The target is a bacterial YlbF family regulator, with this sequence: MSEVERLTDELCRAIRTSREYAEYKEAYKILEQYPGLLRETNELRRQNFELQNSEDSDGMFDRVETFRKNYAELRKHQEVSDFLQAELCLARMVQSIGNAVTGCLDMNVDFLD

The starting binder is a nanobody, numbered sequentially along its chain: QVQLQESGGGLVQAGDSLRLSCAASGRTVNFKGWGWFRQAPGKEREFVAASRDKNKYADSVKGRFTISRNNAKNTVYLQMNSLKPEDTAVYYCVALGSDREDGEPYPILRVYWGQGTQVTVSS

Computed backbone of the complex, before any changes:
């Protein structure tokens, strides 16, 4: 096992035992107790993915406005808001790690010009 | 804050052409689409054109209006040919931006509106 592989395993272990991951798991467990809210949350997350990646311009402003209205209503539920906040905190930690990993390299990217 | 500013409006005669521009400034977001709406006095705002990977036009302007954009400049254009008095309205630029807002675990889309530019077509 290379030194890089060993440290990667240690990092993954640290992430799995982190406060951020524990809070995410707990918030999800609480949200699961409300299957209707969980389904609505998953539906709106899927809709956001579709809106972000759609190539279709037909009615796109109306669809986004409707999505944002429904999302705001769903976020009034504390269990949903707590889950989304816990997810944000976990995502920020993971993104920070990713940025540190890629940022430690001086890679030539002139082909992207 | 994201700001959209329209320009190029004015008074023209029926049959004339006019080119509207709209530039985004302020906070950087990932713009996913652009469009134009218009509102005539005493009427509700109506869709004119939208541009993403595919363009869409209101039936009343098809063949006369062309939406285009310069993504490098965060600018959208509306070329309006064969103008009619019925085209008289305030024209609003609109954009879809994707951004990570406070409290959101992932980027979400938002609609941004410009302040409008007057187009008047006399007969």
């Amino acid at each position: 096992m290379s030194e890089v592989e060993r440290l990667t395993d240690e990092l993954c272990r640290a992430i799995r035992t982190s406060r951020e991951y524990a809070e995410y798991k707990e918030a999800y467990k609480i949200l699961e107790q409300y299957p209707g809210l969980l389904r609505e949350t998953n539906e709106l997350r899927r809709q956001n993915f579709e809106l972000q990646n759609s190539e279709d311009s037909d009615g796109m402003f109306d669809r986004v406005e409707t999505f944002r209205k429904n999302y705001a209503e769903l976020r009034k539920h504390q269990e949903v808001s707590d889950f989304l906040q816990a997810e944000l905190c976990l995502a920020r930690m993971v993104q920070s790690i990713g940025n540190a990993v890629t940022g430690c390299l001086d890679m030539n990217v002139d082909f992207l010009d | 804050q994201v700001q959209l500013q329209e320009s190029g409006g004015g008074l023209v005669q029926a049959g004339d052409s006019l080119r509207l521009s709209c530039a985004a400034s302020g906070r950087t977001v990932n713009f996913k689409g652009w469009g134009w709406f218009r509102q005539a006095p005493g009427k509700e705002r109506e869709f004119v054109a939208a541009s993403r990977d595919k363009n869409k036009y209101a039936d009343s302007v098809k063949g006369r209006f062309t939406i285009s954009r310069n993504n490098a400049k965060n600018t959208v254009y509306l070329q309006m040919n064969s103008l009619k008095p019925e085209d008289t309205a305030v024209y609003y630029c609109v954009a879809l931006g994707s951004d990570r807002e406070d409290g959101e675990p992932y980027p979400i889309l938002r609609v941004y509106w410009g302040q409008g530019t007057q187009v008047t077509v006399s007969s």

Every structure and effect described here comes from computational prediction rather than from measurement.

What happens with Glu104Ile + Leu109Tyr? In the starting binder, our initial reference, CDR3's Glu104 hydrogen-bonds to target Tyr71 and forms a salt bridge with Arg75, while Leu109 rests against target Leu51, Gln52 and Val64.

Result: Computed binding goes down sharply, and the mutant cannot be placed reliably on the target. Lost polar contacts or an oversized ring could be responsible, but the two mutations cannot be separated.

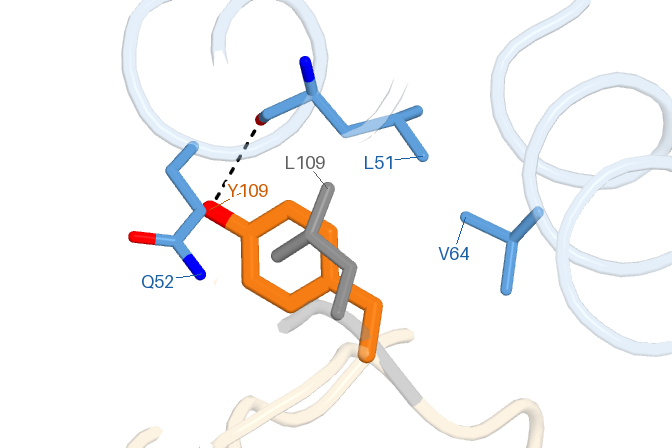
Leu109Tyr near target Leu51, Gln52 and Val64, with the old side chain gray, the new one orange and target residues blue. The close-ups each come from a single predicted structure, whose polar contacts are dashed; the text goes by what most predictions agree on, which may be fewer bonds.

What does Asp53Gly do? The binder's Asp53, in CDR2, lies against target Glu55, putting two negative charges close together.

Result: The mutant is predicted to bind more tightly and becomes the reference. Gly53 makes a backbone-to-backbone hydrogen bond with Glu55, and binder Lys56 settles against target Asp58. Removing the side chain probably relieves repulsion and lets the backbones meet.

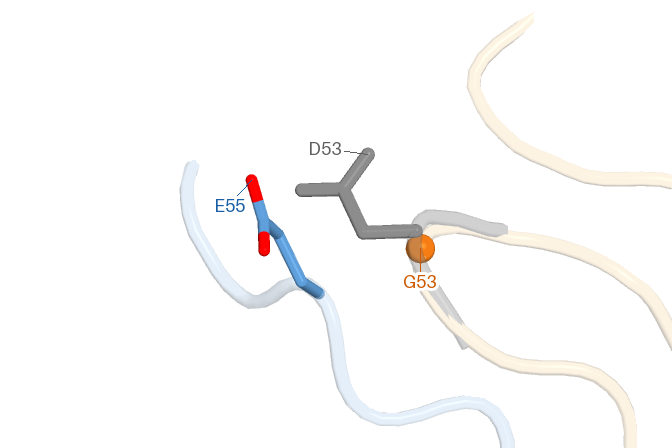
Asp53Gly beside target Glu55.

How does Ile108Trp fare? The binder's Ile108, in CDR3, touches target Asn48.

Result: We expect a weaker binder, so isoleucine stays. Tryptophan keeps Asn48 and reaches target Phe67 and Tyr71, but binder Tyr106 loses target Arg45, and Pro105 loses target Glu87. The large ring seems to gain its contacts by displacing its neighbors.

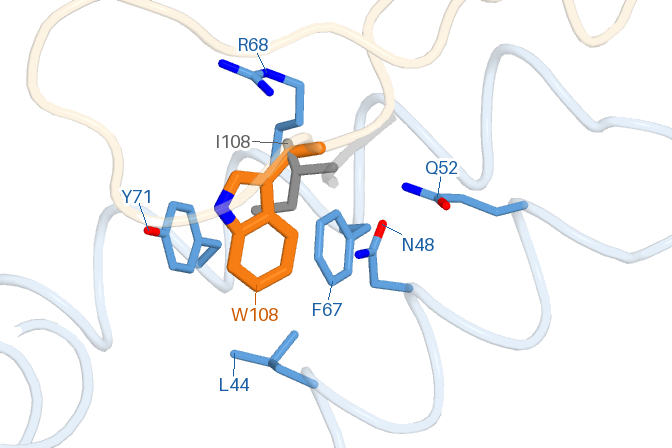
Ile108Trp among target Leu44, Asn48, Gln52, Phe67, Arg68 and Tyr71.

What about Ser51Phe? This CDR2 serine only grazes target Ser57 and Met60.

Result: Computed binding is essentially unchanged, and the reference stands. Phenylalanine is just as peripheral, while some CDR3 contacts form and others break. The extra hydrophobic surface apparently finds little to cover.

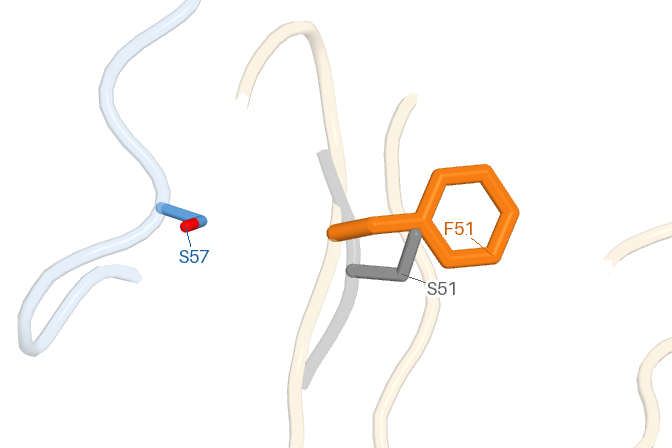
Ser51Phe near target Ser57.

What follows from Ala95Phe? The binder's Ala95, at the base of CDR3, makes only slight contact with target Phe61.

Result: This mutant is predicted to bind worse and is set aside. The new ring hardly engages Phe61 either, and binder Gly53 loses its hydrogen bond to target Glu55. The bulk may disturb the binder's own packing, though the contacts do not show how.

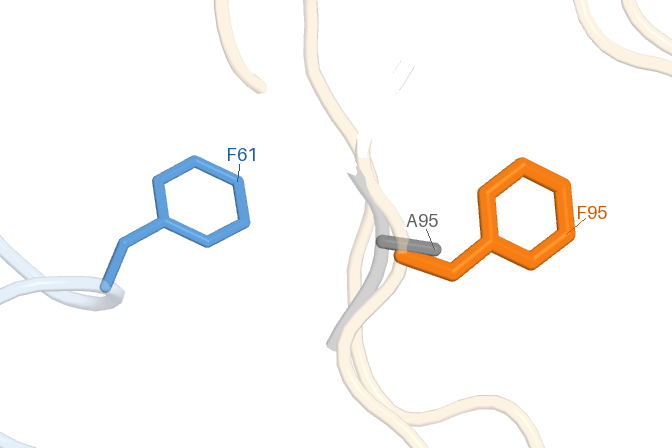
Ala95Phe near target Phe61.

How does the interface respond to Ala50Gln? Ala50, in the binder's CDR2, sits just at the edge of contact with target Ser57, Met60 and Phe61.

Result: Predicted binding is much weaker, and alanine is kept. Glutamine hydrogen-bonds to the Ser57 backbone and presses against Met60 and Phe61. However, binder Arg52 no longer lies against target Ser54 and Ser57, and the bond from Gly53 to target Glu55 breaks. The longer side chain probably pushes CDR2 out of position.

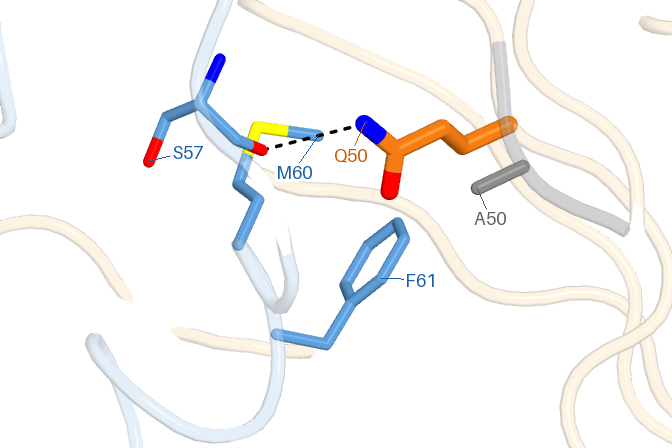
Ala50Gln with target Ser57, Met60 and Phe61.

What do we get from Gly33His + Pro107His? The binder's Gly33, in CDR1, brushes target Met60, and the backbone of CDR3's Pro107 hydrogen-bonds to target Asn48 and Gln52.

Result: The mutant is expected to be a far weaker binder, with no dependable binding geometry, and is dropped. Glycine leaves room and proline constrains a loop, so either replacement could plausibly upset the fit.

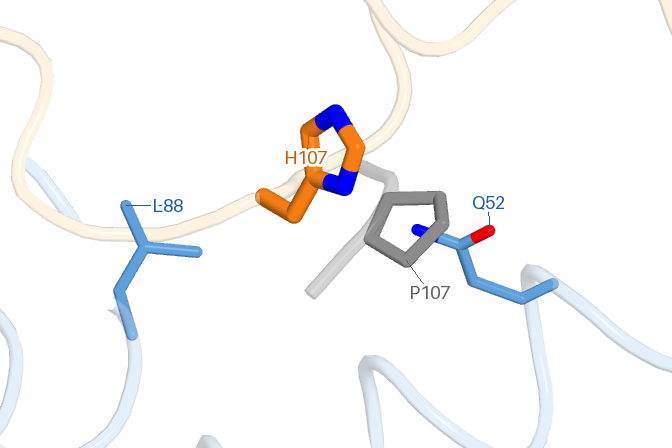
Pro107His with target Gln52 and Leu88.

Where does Gly53Ala + Leu96Met lead? The binder's Gly53 holds the backbone bond to target Glu55, and CDR3's Leu96 contacts target Met60 and Val64.

Result: Computed binding goes down, and neither mutation is kept. Methionine touches Met60, Phe61 and Val64, while alanine rests on Glu55 without the hydrogen bond. Even a methyl group may hinder that backbone approach, although methionine could also contribute to the decline.

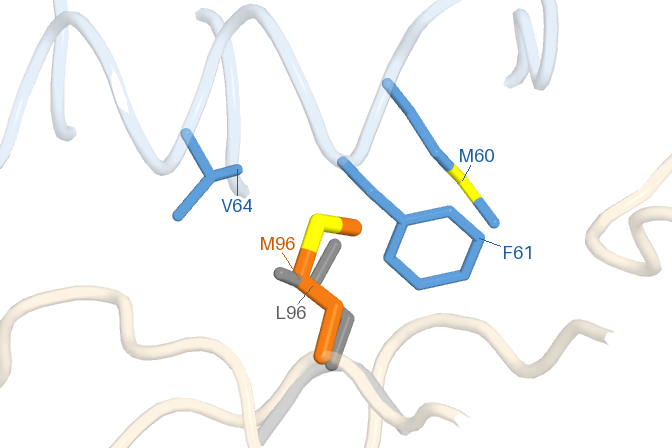
Leu96Met against target Met60, Phe61 and Val64.

What is the effect of Leu109Glu? The binder's Leu109 fits against target Leu51, Gln52 and Val64, with a backbone hydrogen bond to Arg68.

Result: The mutant is predicted to bind far worse, so leucine remains. Glutamate keeps Val64 and the backbone bond but loses Leu51 and Gln52, and binder Glu101 gives up its salt bridge to target Arg68. Placing a charge in this largely hydrophobic patch is probably costly.

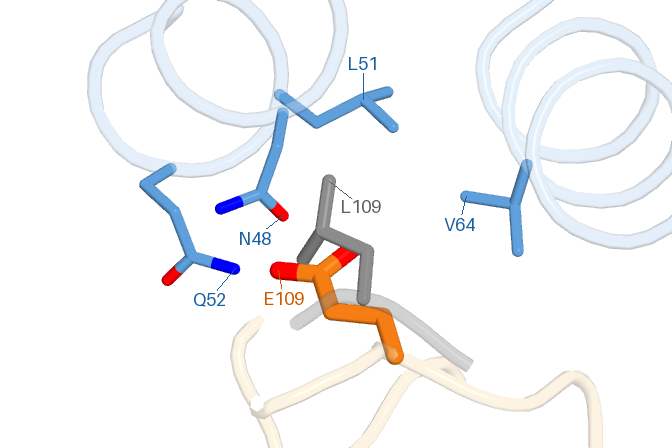
Leu109Glu among target Asn48, Leu51, Gln52 and Val64.

How about Trp34Leu + Ile108Gly? The binder's Trp34, in CDR1, only skims target Met60 and Phe61, while Ile108 lies against target Asn48.

Result: There is a large fall in computed binding, and the pair is discarded. Leu34 remains marginal, and Gly108 leaves Asn48 and merely grazes target Arg68. Binder Tyr106 finds new partners, but Arg52 and Ser98 both lose hydrogen bonds to target Gln52. Either shrinking could remove support for the loops.

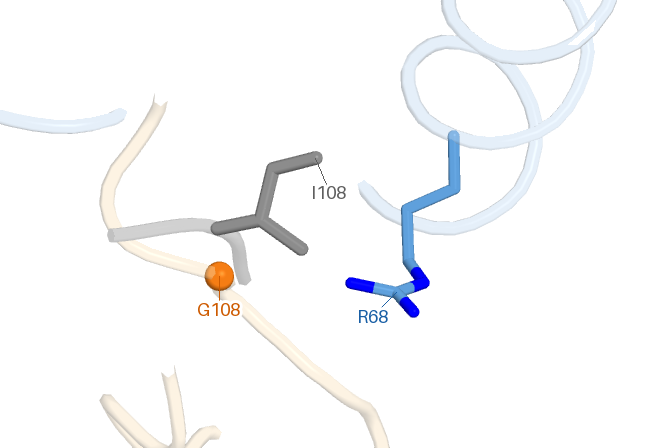
Ile108Gly near target Arg68, with the old binder overlaid on the new pose.

What happens with Glu104Tyr? The binder's Glu104 touches and hydrogen-bonds to target Tyr71 and pairs with the charge of Arg75.

Result: This is expected to be a stronger binder, and it becomes the reference. Tyrosine lies against target Tyr71 and Leu84, and binder Leu109 gains a backbone hydrogen bond to target Asn48. Covering aromatic and aliphatic surface seems to outweigh the lost salt bridge, along with binder Tyr106's lost hold on target Arg45.

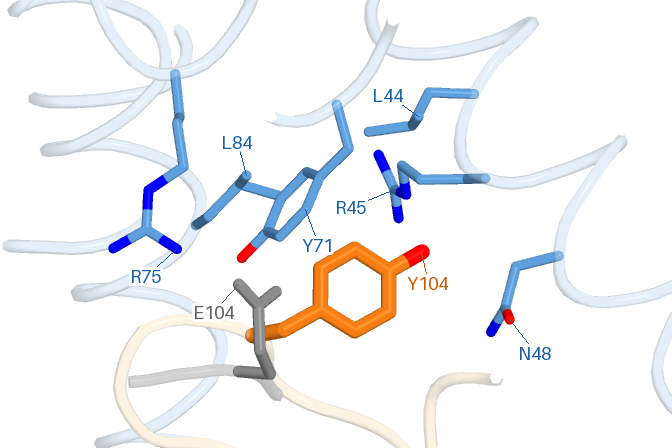
Glu104Tyr with target Leu44, Arg45, Asn48, Tyr71, Arg75 and Leu84.

What does Gly103Ile do next door? The binder's Gly103 has only glancing contact with target Tyr71, Leu84, Gln85 and Leu88.

Result: Computed binding drops steeply, so glycine stays. Isoleucine reaches target Ala91, Arg92 and Gln95, but binder Tyr104 leaves Tyr71 and Leu84, and the salt bridge from Glu101 to target Arg68 disappears. A branched residue likely forces this stretch of CDR3 into a different shape.

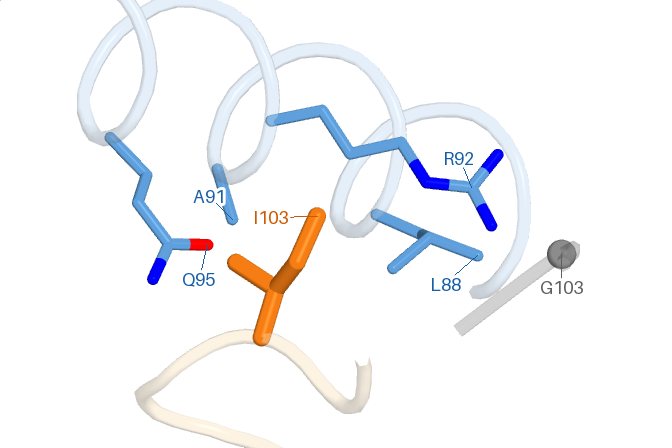
Gly103Ile with target Leu88, Ala91, Arg92 and Gln95, the old binder overlaid on the new pose.

How does Leu109Ile compare? The binder's Leu109 still contacts target Leu51, Gln52 and Val64, and its backbone now bonds to both Asn48 and Arg68.

Result: The mutant is predicted to bind about as well, and the reference is unchanged. Isoleucine preserves all these contacts and adds target Phe67, although binder Gly53 loses its bond to target Glu55. The patch appears to accept either aliphatic side chain of this size.

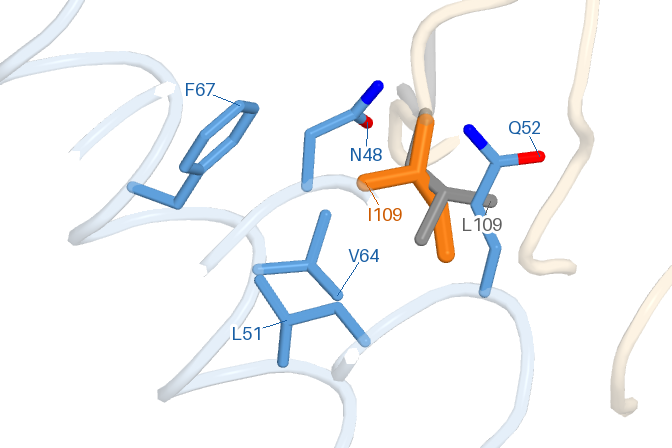
Leu109Ile among target Asn48, Leu51, Gln52, Val64 and Phe67.

What comes of Leu96Ile + Pro105Gly? In this reference, binder Leu96 covers target Met60, Phe61 and Val64, and Pro105 rests on target Leu84, Glu87 and Leu88.

Result: Computed binding goes up, and both mutations are carried forward. Ile96 keeps the same three partners, while Gly105 only brushes target Leu88 and Arg92. CDR3 rearranges: Asp99 replaces Glu101 in the salt bridge to target Arg68, and Asp102 hydrogen-bonds to target Tyr71 as Tyr104 moves off it. Glycine's flexibility may allow this, but neither mutation can be credited alone.

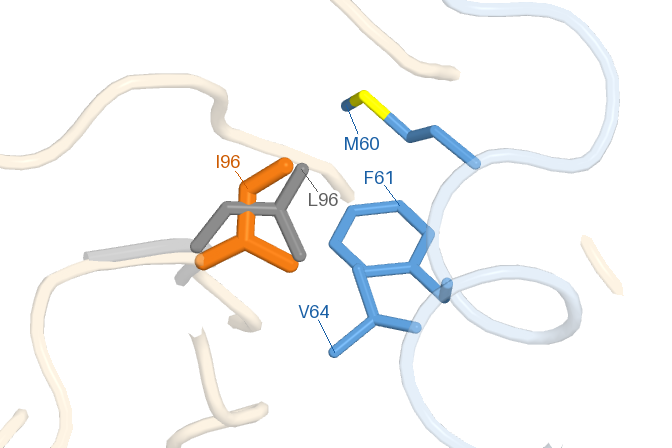
Leu96Ile against target Met60, Phe61 and Val64.

What if we make Gly53Glu? The binder's Gly53 is still bonded, backbone to backbone, with target Glu55.

Result: The mutant is predicted to bind more weakly, and glycine is retained. Glutamate crowds against Glu55 without that bond, and binder Leu109 loses its backbone bond to target Arg68. Like charges meet again, as with the original aspartate, which probably explains the decline.

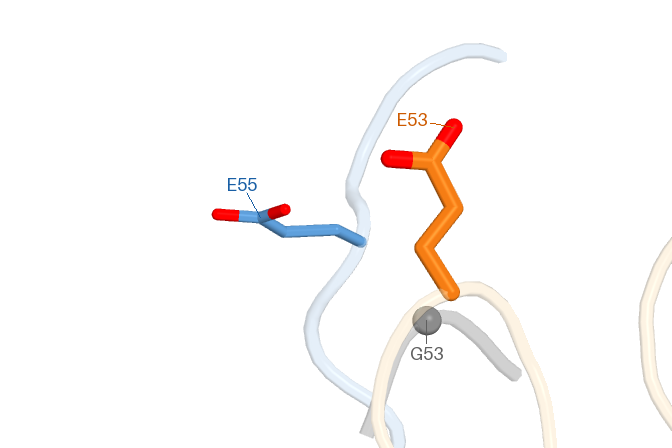
Gly53Glu beside target Glu55.

How does Arg110His fare? The binder's Arg110, in CDR3, lies against target Arg68, bringing two positive charges together.

Result: Computed binding goes down, so arginine stays. Histidine still touches Arg68 and even hydrogen-bonds to it, but binder Lys32 no longer leans on target Gln52, and Val111 loses target Phe61. Those losses may outweigh any relief from repulsion, so removing a like charge is no guarantee of improvement.

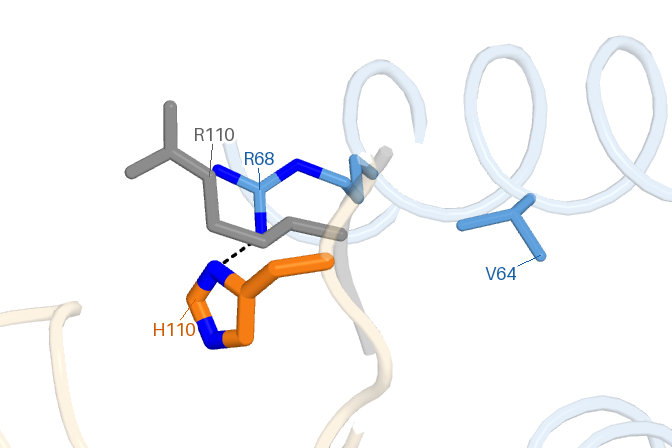
Arg110His near target Val64 and Arg68.

The best design is therefore Asp53Gly + Leu96Ile + Glu104Tyr + Pro105Gly. It is predicted to bind far better than the starting nanobody, with a confidently modelled interface.

Its sequence is: QVQLQESGGGLVQAGDSLRLSCAASGRTVNFKGWGWFRQAPGKEREFVAASRGKNKYADSVKGRFTISRNNAKNTVYLQMNSLKPEDTAVYYCVAIGSDREDGYGYPILRVYWGQGTQVTVSS

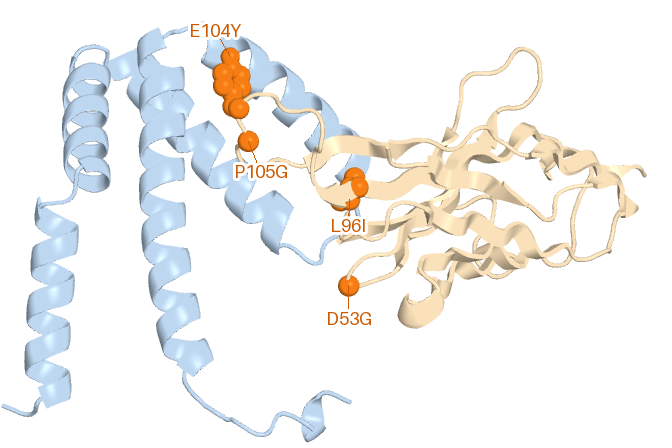
The whole final complex, with the target pale blue, the binder pale orange and side chains that differ from the start as orange spheres.

What does this target want from a binder? The predictions favor hydrophobic cover for target Met60, Phe61 and Val64, shared among binder Phe37, Val94, Ile96 and Val111, and leucine or isoleucine at binder position 109, facing target Leu51, Gln52 and Val64. Along the target loop from Ser54 to Asp58, they favor glycine at binder position 53, flanked by Arg52's hydrogen bonds and Lys56's salt bridge to Asp58.

In the rest of CDR3, the favored design keeps Gly103, pairs Asp99 with target Arg68 and Asp102 with target Tyr71, and bonds the Pro107 backbone to target Asn48 and Gln52. Binder Tyr104 ends up against target Arg75 and Gln85, Tyr106 against Tyr71 and Leu84, and Ile108 against Phe67 and Tyr71.

The predictions argue against acidic residues at binder positions 53 and 109, against replacing Arg110 with histidine, and against the bulkier residues tried at 50, 95, 103 and 108, where new contacts, if any, come at the expense of existing ones.